Scientist: The target is a bacterial VOC domain-containing protein, and the binder is a 64-residue minibinder.

Target sequence: MIDLQQTYHTGVLVPCIEAATRELPIAWCEVQDFVIPVWTSEHRQLTELRLKYTYAKEGPHRIELIEGEPGSFWDGAAHPGVHHIGVWADDVGVQTQQCVEAGWVVELAGQSPEDGYGVFSYLRSPAGFRVELVEAGSETIF

Starting binder: MEREYVTYKVTAERDGLTVNITLAFDVETMTPEQVDKQIAYHVEAGFAAAARRRRRRERRRRRR

Computed backbone of the complex, before any changes:
């Protein structure tokens, strides 16, 4: 399921990345800004969402700042604050399905459930935890 | 069209595995190097997941 020893980031939604990095003036990675098709439980189909983010440059645990578009899953203007814990996963599809069988709900994933969730998924527990599982890859995209 | 994002549809094949991804990047914010790193990450993660799935199928076929 979830291996908390593999926790590597805390995701924080912010209204504006530039303002947030000025408030916490540590070393930040270059900002990433792209549109990705994702499956969401709200729409139950692939939907294109904008993802704008940066990571703290130093680890082992990193803060991730996310500035998402209004109304989206990552809307930092409407819901600023801590959003999720990020955990490396060896097999996102299997581990996501294990969480679902344990009563967690998939809020967003890189692919549909029938296609195996892709390489990342966001899971909400009955108690209200939100965990992002991210497929461990050969390269880190900070 | 007046979109700021450039779309990349990538098909990659390695060792009998296939990865298909679509990503769009804000090229005013992101450099070609950043775009390439994002594409490479998603391709490599896709191959890793596909390889693990194939290994599990092969182990199951070998059991008695």
């Amino acid at each position: 399921m979830i291996d908390l020893q593999q926790t590597y980031h805390t995701g924080v939604l912010v209204p504006c990345i530039e303002a947030a990095t000025r408030e916490l003036p540590i070393a930040w990675c270059e900002v990433q800004d792209f549109v990705i098709p994702v499956w969401t439980s709200e729409h139950r189909q692939l939907t294109e969402l904008r993802l704008k983010y940066t990571y703290a440059k130093e680890g082992p645990h990193r803060i991730e700042l996310i500035e998402g578009e209004p109304g989206s899953f990552w809307d930092g203007a409407a819901h600023p604050g801590v959003h999720h814990i990020g955990v490396w996963a060896d097999d996102v599809g299997v581990q996501t399905q294990q969480c679902v069988e344990a009563g967690w709900v998939v809020e967003l994933a890189g692919q549909s459930p029938e296609d195996g969730y892709g390489v990342f998924s966001y899971l909400r527990s009955p108690a209200g935890f939100r965990v992002e599982l991210v497929e461990a890859g050969s390269e880190t995209i900070f | 069209m007046e979109r700021e994002y450039v779309t990349y549809k990538v098909t990659a094949e390695r060792d009998g595995l296939t990865v298909n991804i679509t990503l769009a990047f804000d090229v005013e914010t992101m450099t070609p190097e950043q775009v390439d790193k994002q594409i490479a990450y998603h391709v490599e993660a896709g191959f890793a997941a596909a390889a693990r799935r194939r290994r599990r199928r092969e182990r199951r076929r070998r059991r008695r």

What is the site like?

Colleague: It includes a target strand running through Asp33, Phe34 and Val35, which pairs with a binder strand. The binder's helix lies across target Val119, Ile141 and Glu135. Every structure and binding verdict here comes from computation, not experiment.

Scientist: What does changing binder alanine 48 to arginine do? That helix alanine has no steady target contact.

Colleague: It scores above the start and becomes the best design so far. Arg48 packs against target Glu135 and forms a salt bridge with it, so a long, positive side chain probably reaches an acid that alanine cannot.

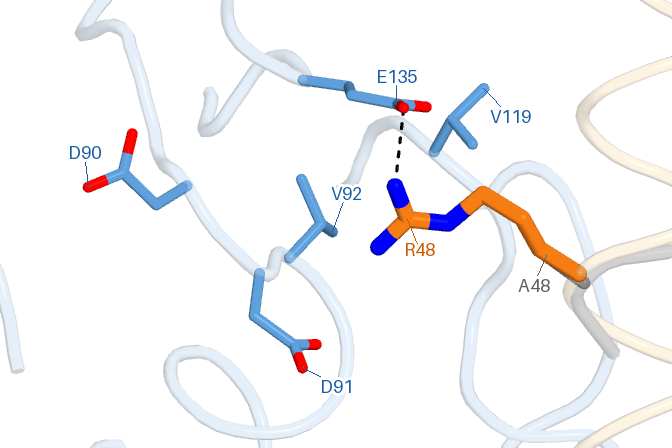
Alanine 48 to arginine near target Asp90, Asp91 and Glu135, with the old side chain gray, the new orange and the target blue. The close-ups each come from a single predicted structure, whose polar contacts are dashed; only those that persist from model to model count as bonds in the text.

Scientist: Next come glutamine 34 to methionine, arginine 48 to serine and alanine 49 to valine. Gln34 hydrogen-bonds to target Val31's backbone, Arg48 pairs with Glu135, and Ala49 grazes target Gln111 and Asp115.

Colleague: The calculation strongly disfavors this design and finds no reliable pose. Losing the salt bridge may contribute, but the substitutions cannot be separated.

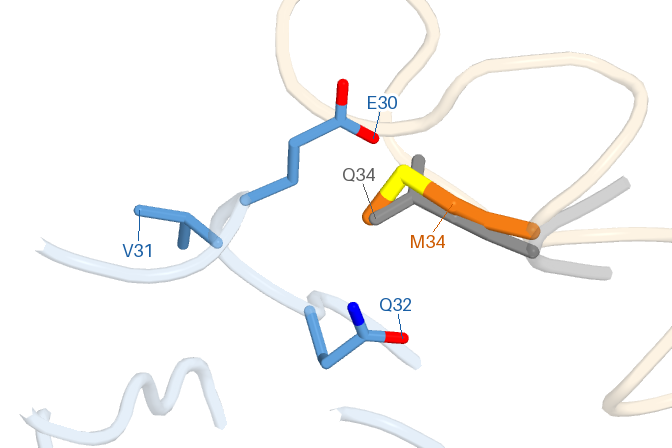
Glutamine 34 to methionine beside target Glu30, Val31 and Gln32.

Scientist: What about phenylalanine 25 to lysine, arginine 48 to glutamate and alanine 49 to tyrosine? Phe25, on the pairing strand, rests against target Phe34; the others contact the target as before.

Colleague: It scores far below the best design so far, with no dependable placement. Removing an aromatic contact and putting an acid near target Glu135 are both plausible causes.

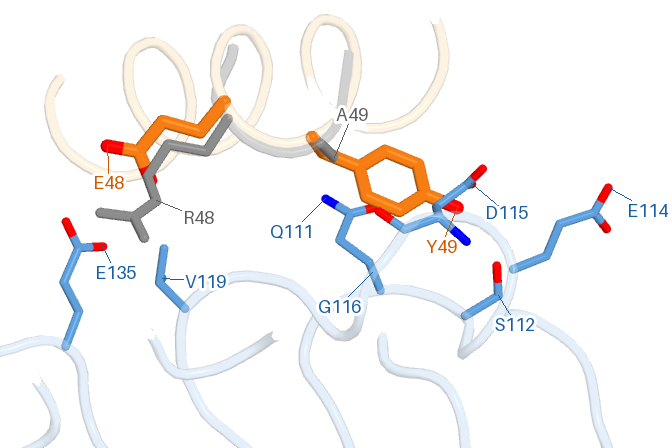
Alanine 49 to tyrosine and arginine 48 to glutamate, with target Gln111, Asp115, Val119 and Glu135.

Scientist: And phenylalanine 25 to glutamate alone, at that contact with target Phe34?

Colleague: That is a large predicted loss, again without a credible pose. This position probably needs a nonpolar side chain, for the interface or the binder's own fold; burying either charge would be costly.

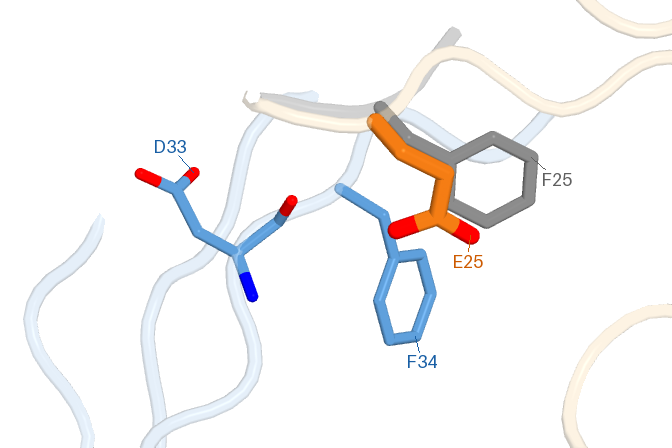
Phenylalanine 25 to glutamate near target Asp33 and Phe34.

Scientist: Consider glutamine 34 to tyrosine, tyrosine 41 to leucine and arginine 48 to tyrosine. The originals touch, respectively, target Val31 and Gln32; Val119, Ser138 and Ile141; and Glu135.

Colleague: It underperforms badly in silico, and its placement is unresolved. Each design replacing Arg48 has fared poorly, though always with other substitutions present.

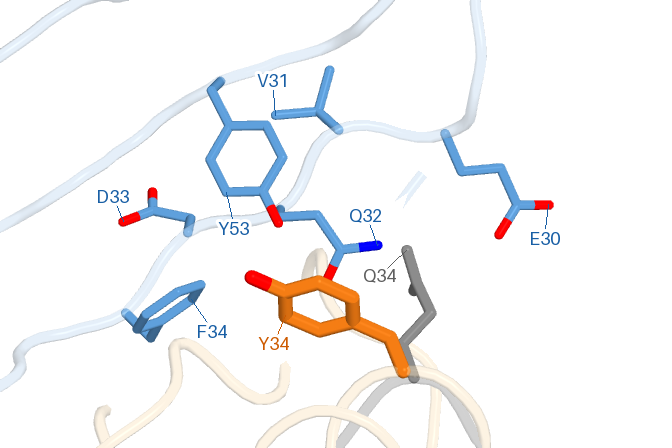
Glutamine 34 to tyrosine among target Glu30, Val31, Gln32 and Tyr53.

Scientist: How about alanine 24 to phenylalanine? Its backbone hydrogen-bonds with that of target Val35.

Colleague: It is predicted to bind worse. Phe24 keeps the backbone bond and adds packing on target Val35 and Glu48, but binder Leu23 loses target Ile36. The bulk may disturb how the strands sit together.

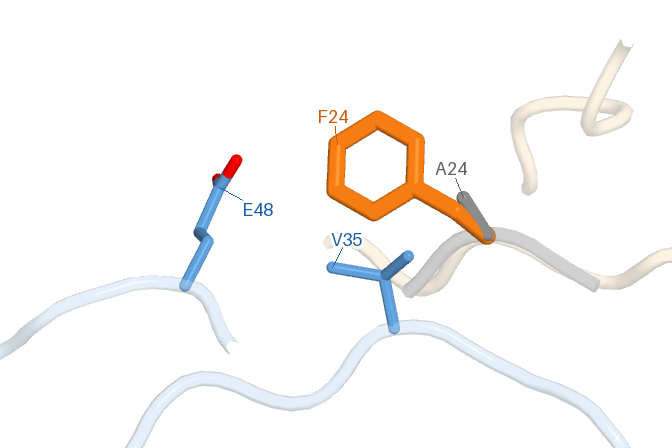
Alanine 24 to phenylalanine beside target Val35 and Glu48.

Scientist: Suppose we take glutamine 34 to methionine and alanine 45 to methionine. Gln34 meets target Val31 and Gln32, and Ala45 sits against target Val119.

Colleague: The calculation favors the pair, and both carry forward. Met34 packs on target Glu30 and Met45 on Val119, while binder His42 gains target Phe34 and Arg48 loses its packing on Glu135. Longer nonpolar side chains may fill the interface better, though neither earns individual credit.

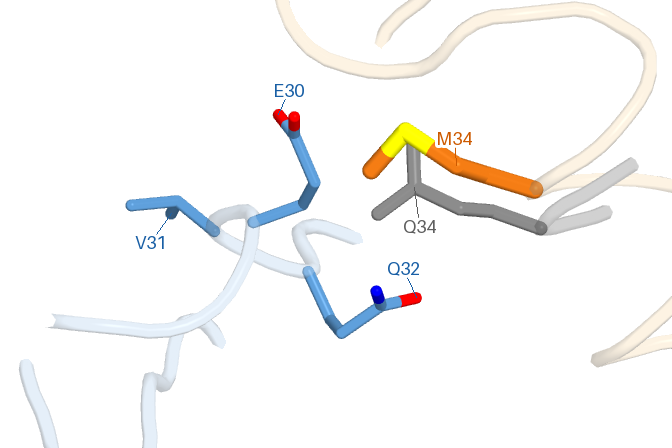
Glutamine 34 to methionine with target Glu30, Val31 and Gln32.

Scientist: What of arginine 3 to asparagine with alanine 24 to methionine? Arg3, in a loop, lies against the like-charged target Arg50, and Ala24 against Val35.

Colleague: This one scores below the best design so far. Asn3 has no steady contact, Met24 adds no new partner, and binder Tyr5 loses packing on target Asp33. Any relief of repulsion seems outweighed, perhaps by bulk at position 24.

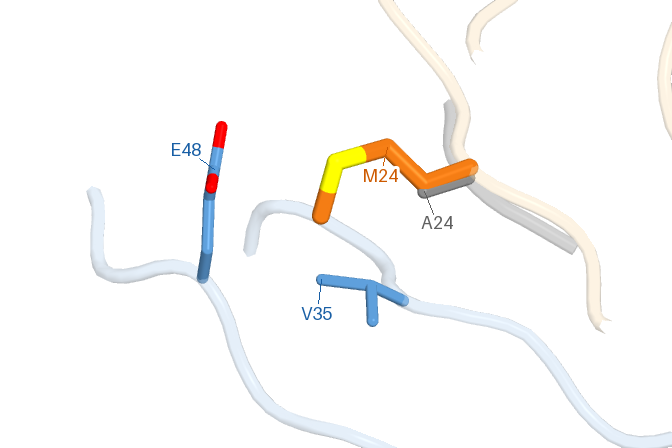
Alanine 24 to methionine near target Val35 and Glu48.

Scientist: Then there's threonine 22 to valine with lysine 37 to leucine. Strand residue Thr22 only brushes target Pro37, and helix residue Lys37 brushes target Ile141.

Colleague: The result is a predicted loss. Val22 stays marginal, Leu37 has no steady contact, and binder Met34 slips off target Glu30. These small differences don't clearly explain it.

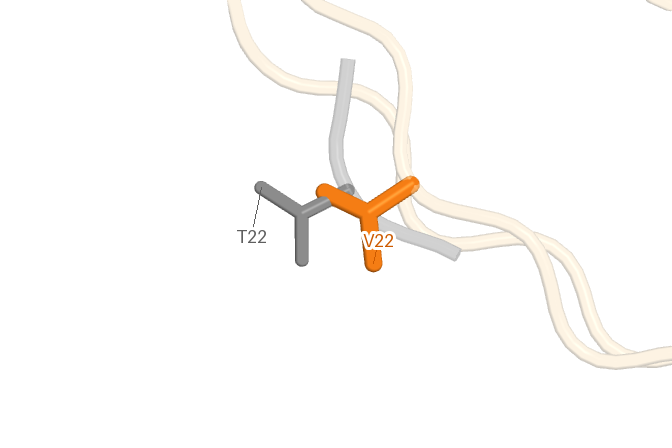
Threonine 22 to valine, with no target residue close enough to draw.

Scientist: And aspartate 26 to asparagine with lysine 37 to arginine? Asp26 pairs backbones with target Asp33, bringing two negative charges close; Lys37 skims Ile141.

Colleague: It outperforms the best design so far in silico, so both stay. Asn26 keeps the pairing and adds a hydrogen bond to target Asp33, while Arg37 packs on Ile141. Trading repulsion for a hydrogen bond is a plausible reason, though it isn't isolated.

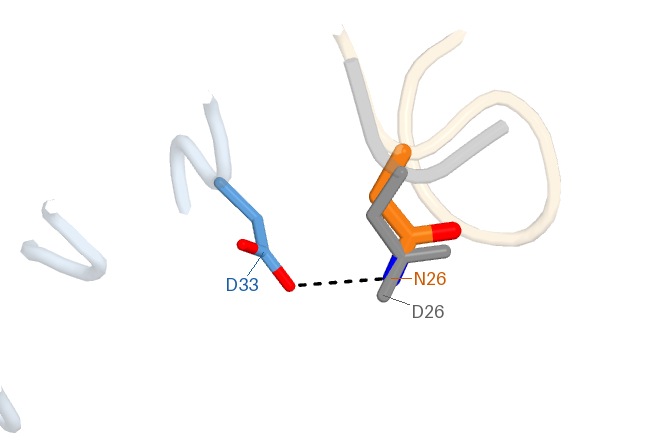
Aspartate 26 to asparagine beside target Asp33.

Scientist: What happens with alanine 24 to histidine and glutamine 38 to serine? Ala24 pairs with target Val35; Gln38, on the helix, hydrogen-bonds to target Gln32 and Tyr53 and packs on Phe34.

Colleague: Predicted binding is much worse. His24 gains a hydrogen bond to target Glu48, but Ser38 hardly reaches Gln32 or Phe34. Serine is probably too short for glutamine's bonds, and histidine's size may add to the cost.

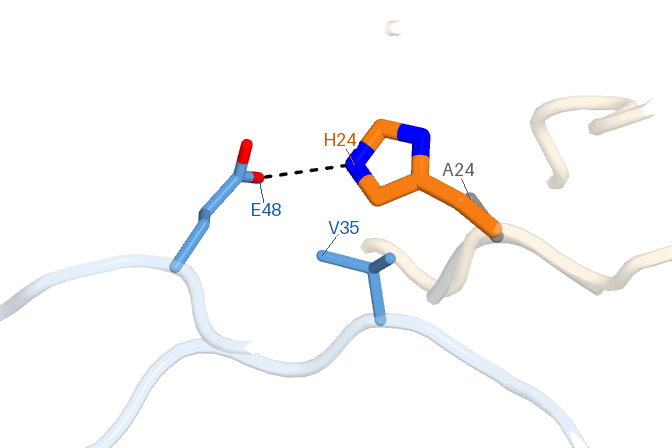
Alanine 24 to histidine with target Val35 and Glu48.

Scientist: What about threonine 22 to valine alone? Thr22 is just within reach of target Val35 and Pro37.

Colleague: It scores about level and isn't kept. Valine has a similar shape and makes the same glancing contacts, so the hydroxyl seems unimportant.

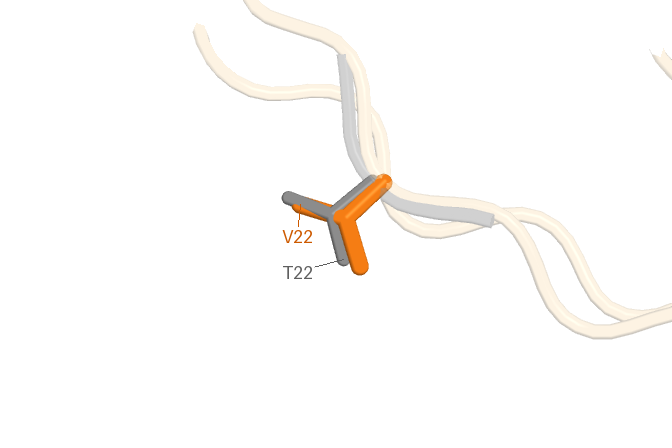
Threonine 22 to valine, without any target residue near enough to show.

Scientist: And arginine 37 to aspartate, where Arg37 packs on target Ile141?

Colleague: The prediction is essentially unchanged, and arginine stays. Asp37 only grazes Ile141, so neither that packing nor the charge seems essential. That points toward Asn26 as the source of the earlier gain.

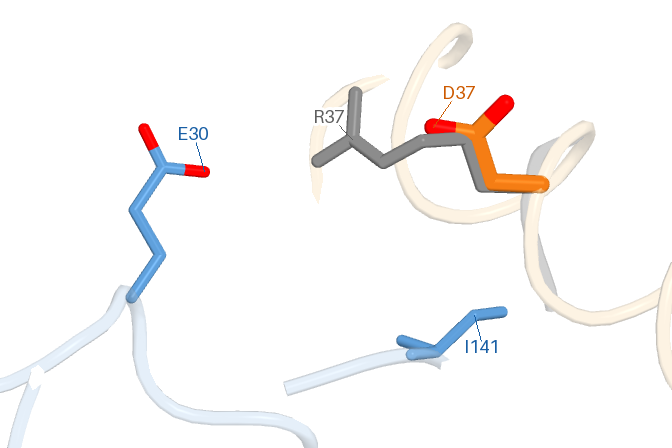
Arginine 37 to aspartate near target Glu30 and Ile141.

Scientist: Now take alanine 24 to lysine, asparagine 26 to phenylalanine and arginine 52 to glutamate. Ala24 pairs with target Val35 and Asn26 with Asp33, while helix residue Arg52 forms salt bridges with target Asp91 and Glu135.

Colleague: The calculation disfavors it. Lys24 gains a salt bridge to target Glu48, but Phe26, despite broad packing, loses the hydrogen bonds to Asp33, and Glu52 faces the like-charged Asp91. Lost bonds and repulsion probably outweigh the additions.

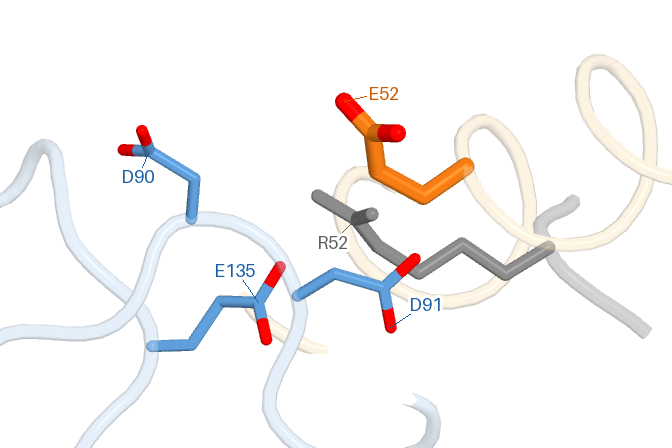
Arginine 52 to glutamate near target Asp90, Asp91 and Glu135.

Scientist: How does methionine 30 to leucine fare? This loop residue lies against target Gln32 and Asp33.

Colleague: It falls far below the best design so far. Leu30 makes no steady contact, and binder Tyr5 loses its hydrogen bonds to target Asp33 and Arg50. Methionine's flexible, unbranched chain may fit where leucine cannot.

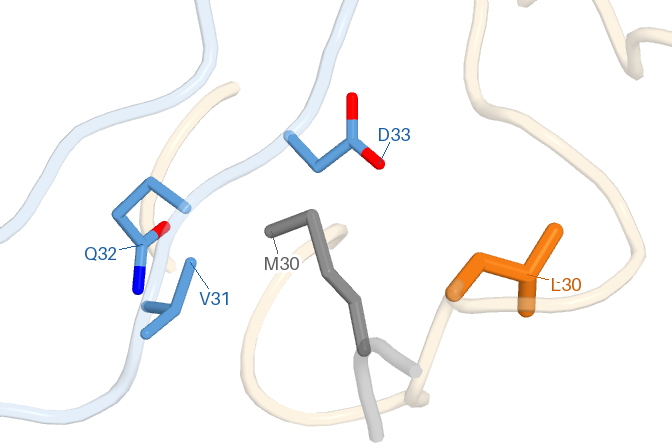
Methionine 30 to leucine beside target Val31, Gln32 and Asp33.

Scientist: What about methionine 30 to phenylalanine, arginine 37 to lysine and glutamine 38 to asparagine? The originals contact, respectively, target Gln32 and Asp33; Ile141; and Gln32, Phe34 and Tyr53.

Colleague: It heavily underperforms in silico, yielding no trustworthy pose. Since position 37 tolerates even aspartate, the rigid ring at 30 and the shorter amide at 38 are likelier causes.

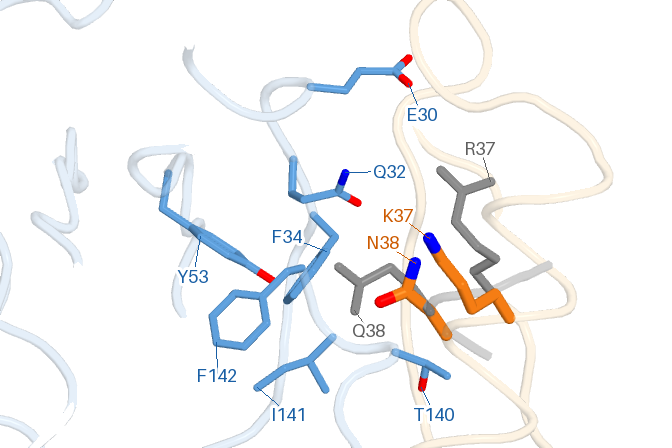
Glutamine 38 to asparagine and arginine 37 to lysine, with target Gln32, Phe34, Tyr53 and Ile141.

Scientist: And tyrosine 5 to phenylalanine, glycine 46 to threonine and arginine 52 to lysine? Tyr5, on the first strand, hydrogen-bonds to target Asp33 and Arg50 and packs on Phe34 and Val35. Gly46 has no steady contact, and Arg52 pairs with target Asp91 and Glu135.

Colleague: This is a predicted gain, and all three are kept. Phe5 packs along target Asp33 to Val35 and on Arg50, so the hydroxyl appears dispensable. Thr46 brushes target Gln111 and Val119, while Lys52 keeps the Glu135 salt bridge and hydrogen-bonds to Asp90's backbone. Tighter packing may help, but the credit can't be divided.

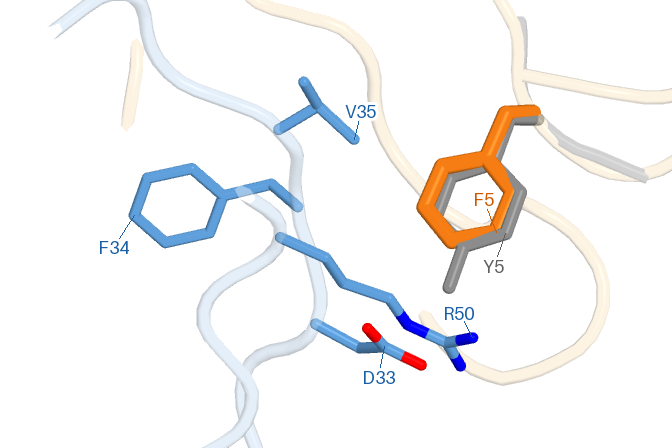
Tyrosine 5 to phenylalanine with target Asp33, Phe34, Val35 and Arg50.

Scientist: Which design is best overall?

Colleague: That one, which is predicted to bind far better than the start, with a confidently modelled interface.

Final binder: MEREFVTYKVTAERDGLTVNITLAFNVETMTPEMVDRQIAYHVEMTFRAAAKRRRRRERRRRRR

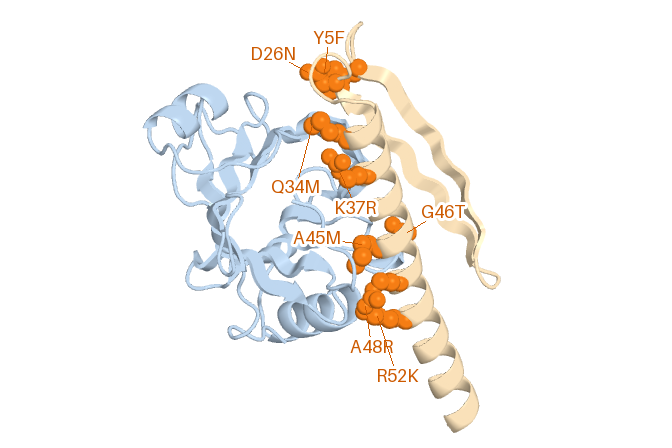
The final complex, with the target pale blue, the binder pale orange and side chains that differ from the start as orange spheres.

Scientist: So what does this target want from a binder?

Colleague: The predictions favor backbone pairing with target Asp33 and Val35, through a neutral Asn26 and a small Ala24. Around target Phe34, they favor the binder's nonpolar Phe5, Leu23 and Phe25, with flexible Met30 nearby and Gln38 long enough to reach target Gln32 and Tyr53. Along the helix, binder Met34, Tyr41 and Met45 cover target Glu30, Ile141 and Val119, and positive Lys52 and Arg56 meet target Glu135 and Asp91. Arg48 is favored too, though it isn't among the final contacts.

Positions 22 and 37 tolerate some change. The calculations argue against a charge at 25, bulk at 24 and replacing Met30 and, on evidence from combined substitutions only, against shortening Gln38 or placing acids at 48 or 52.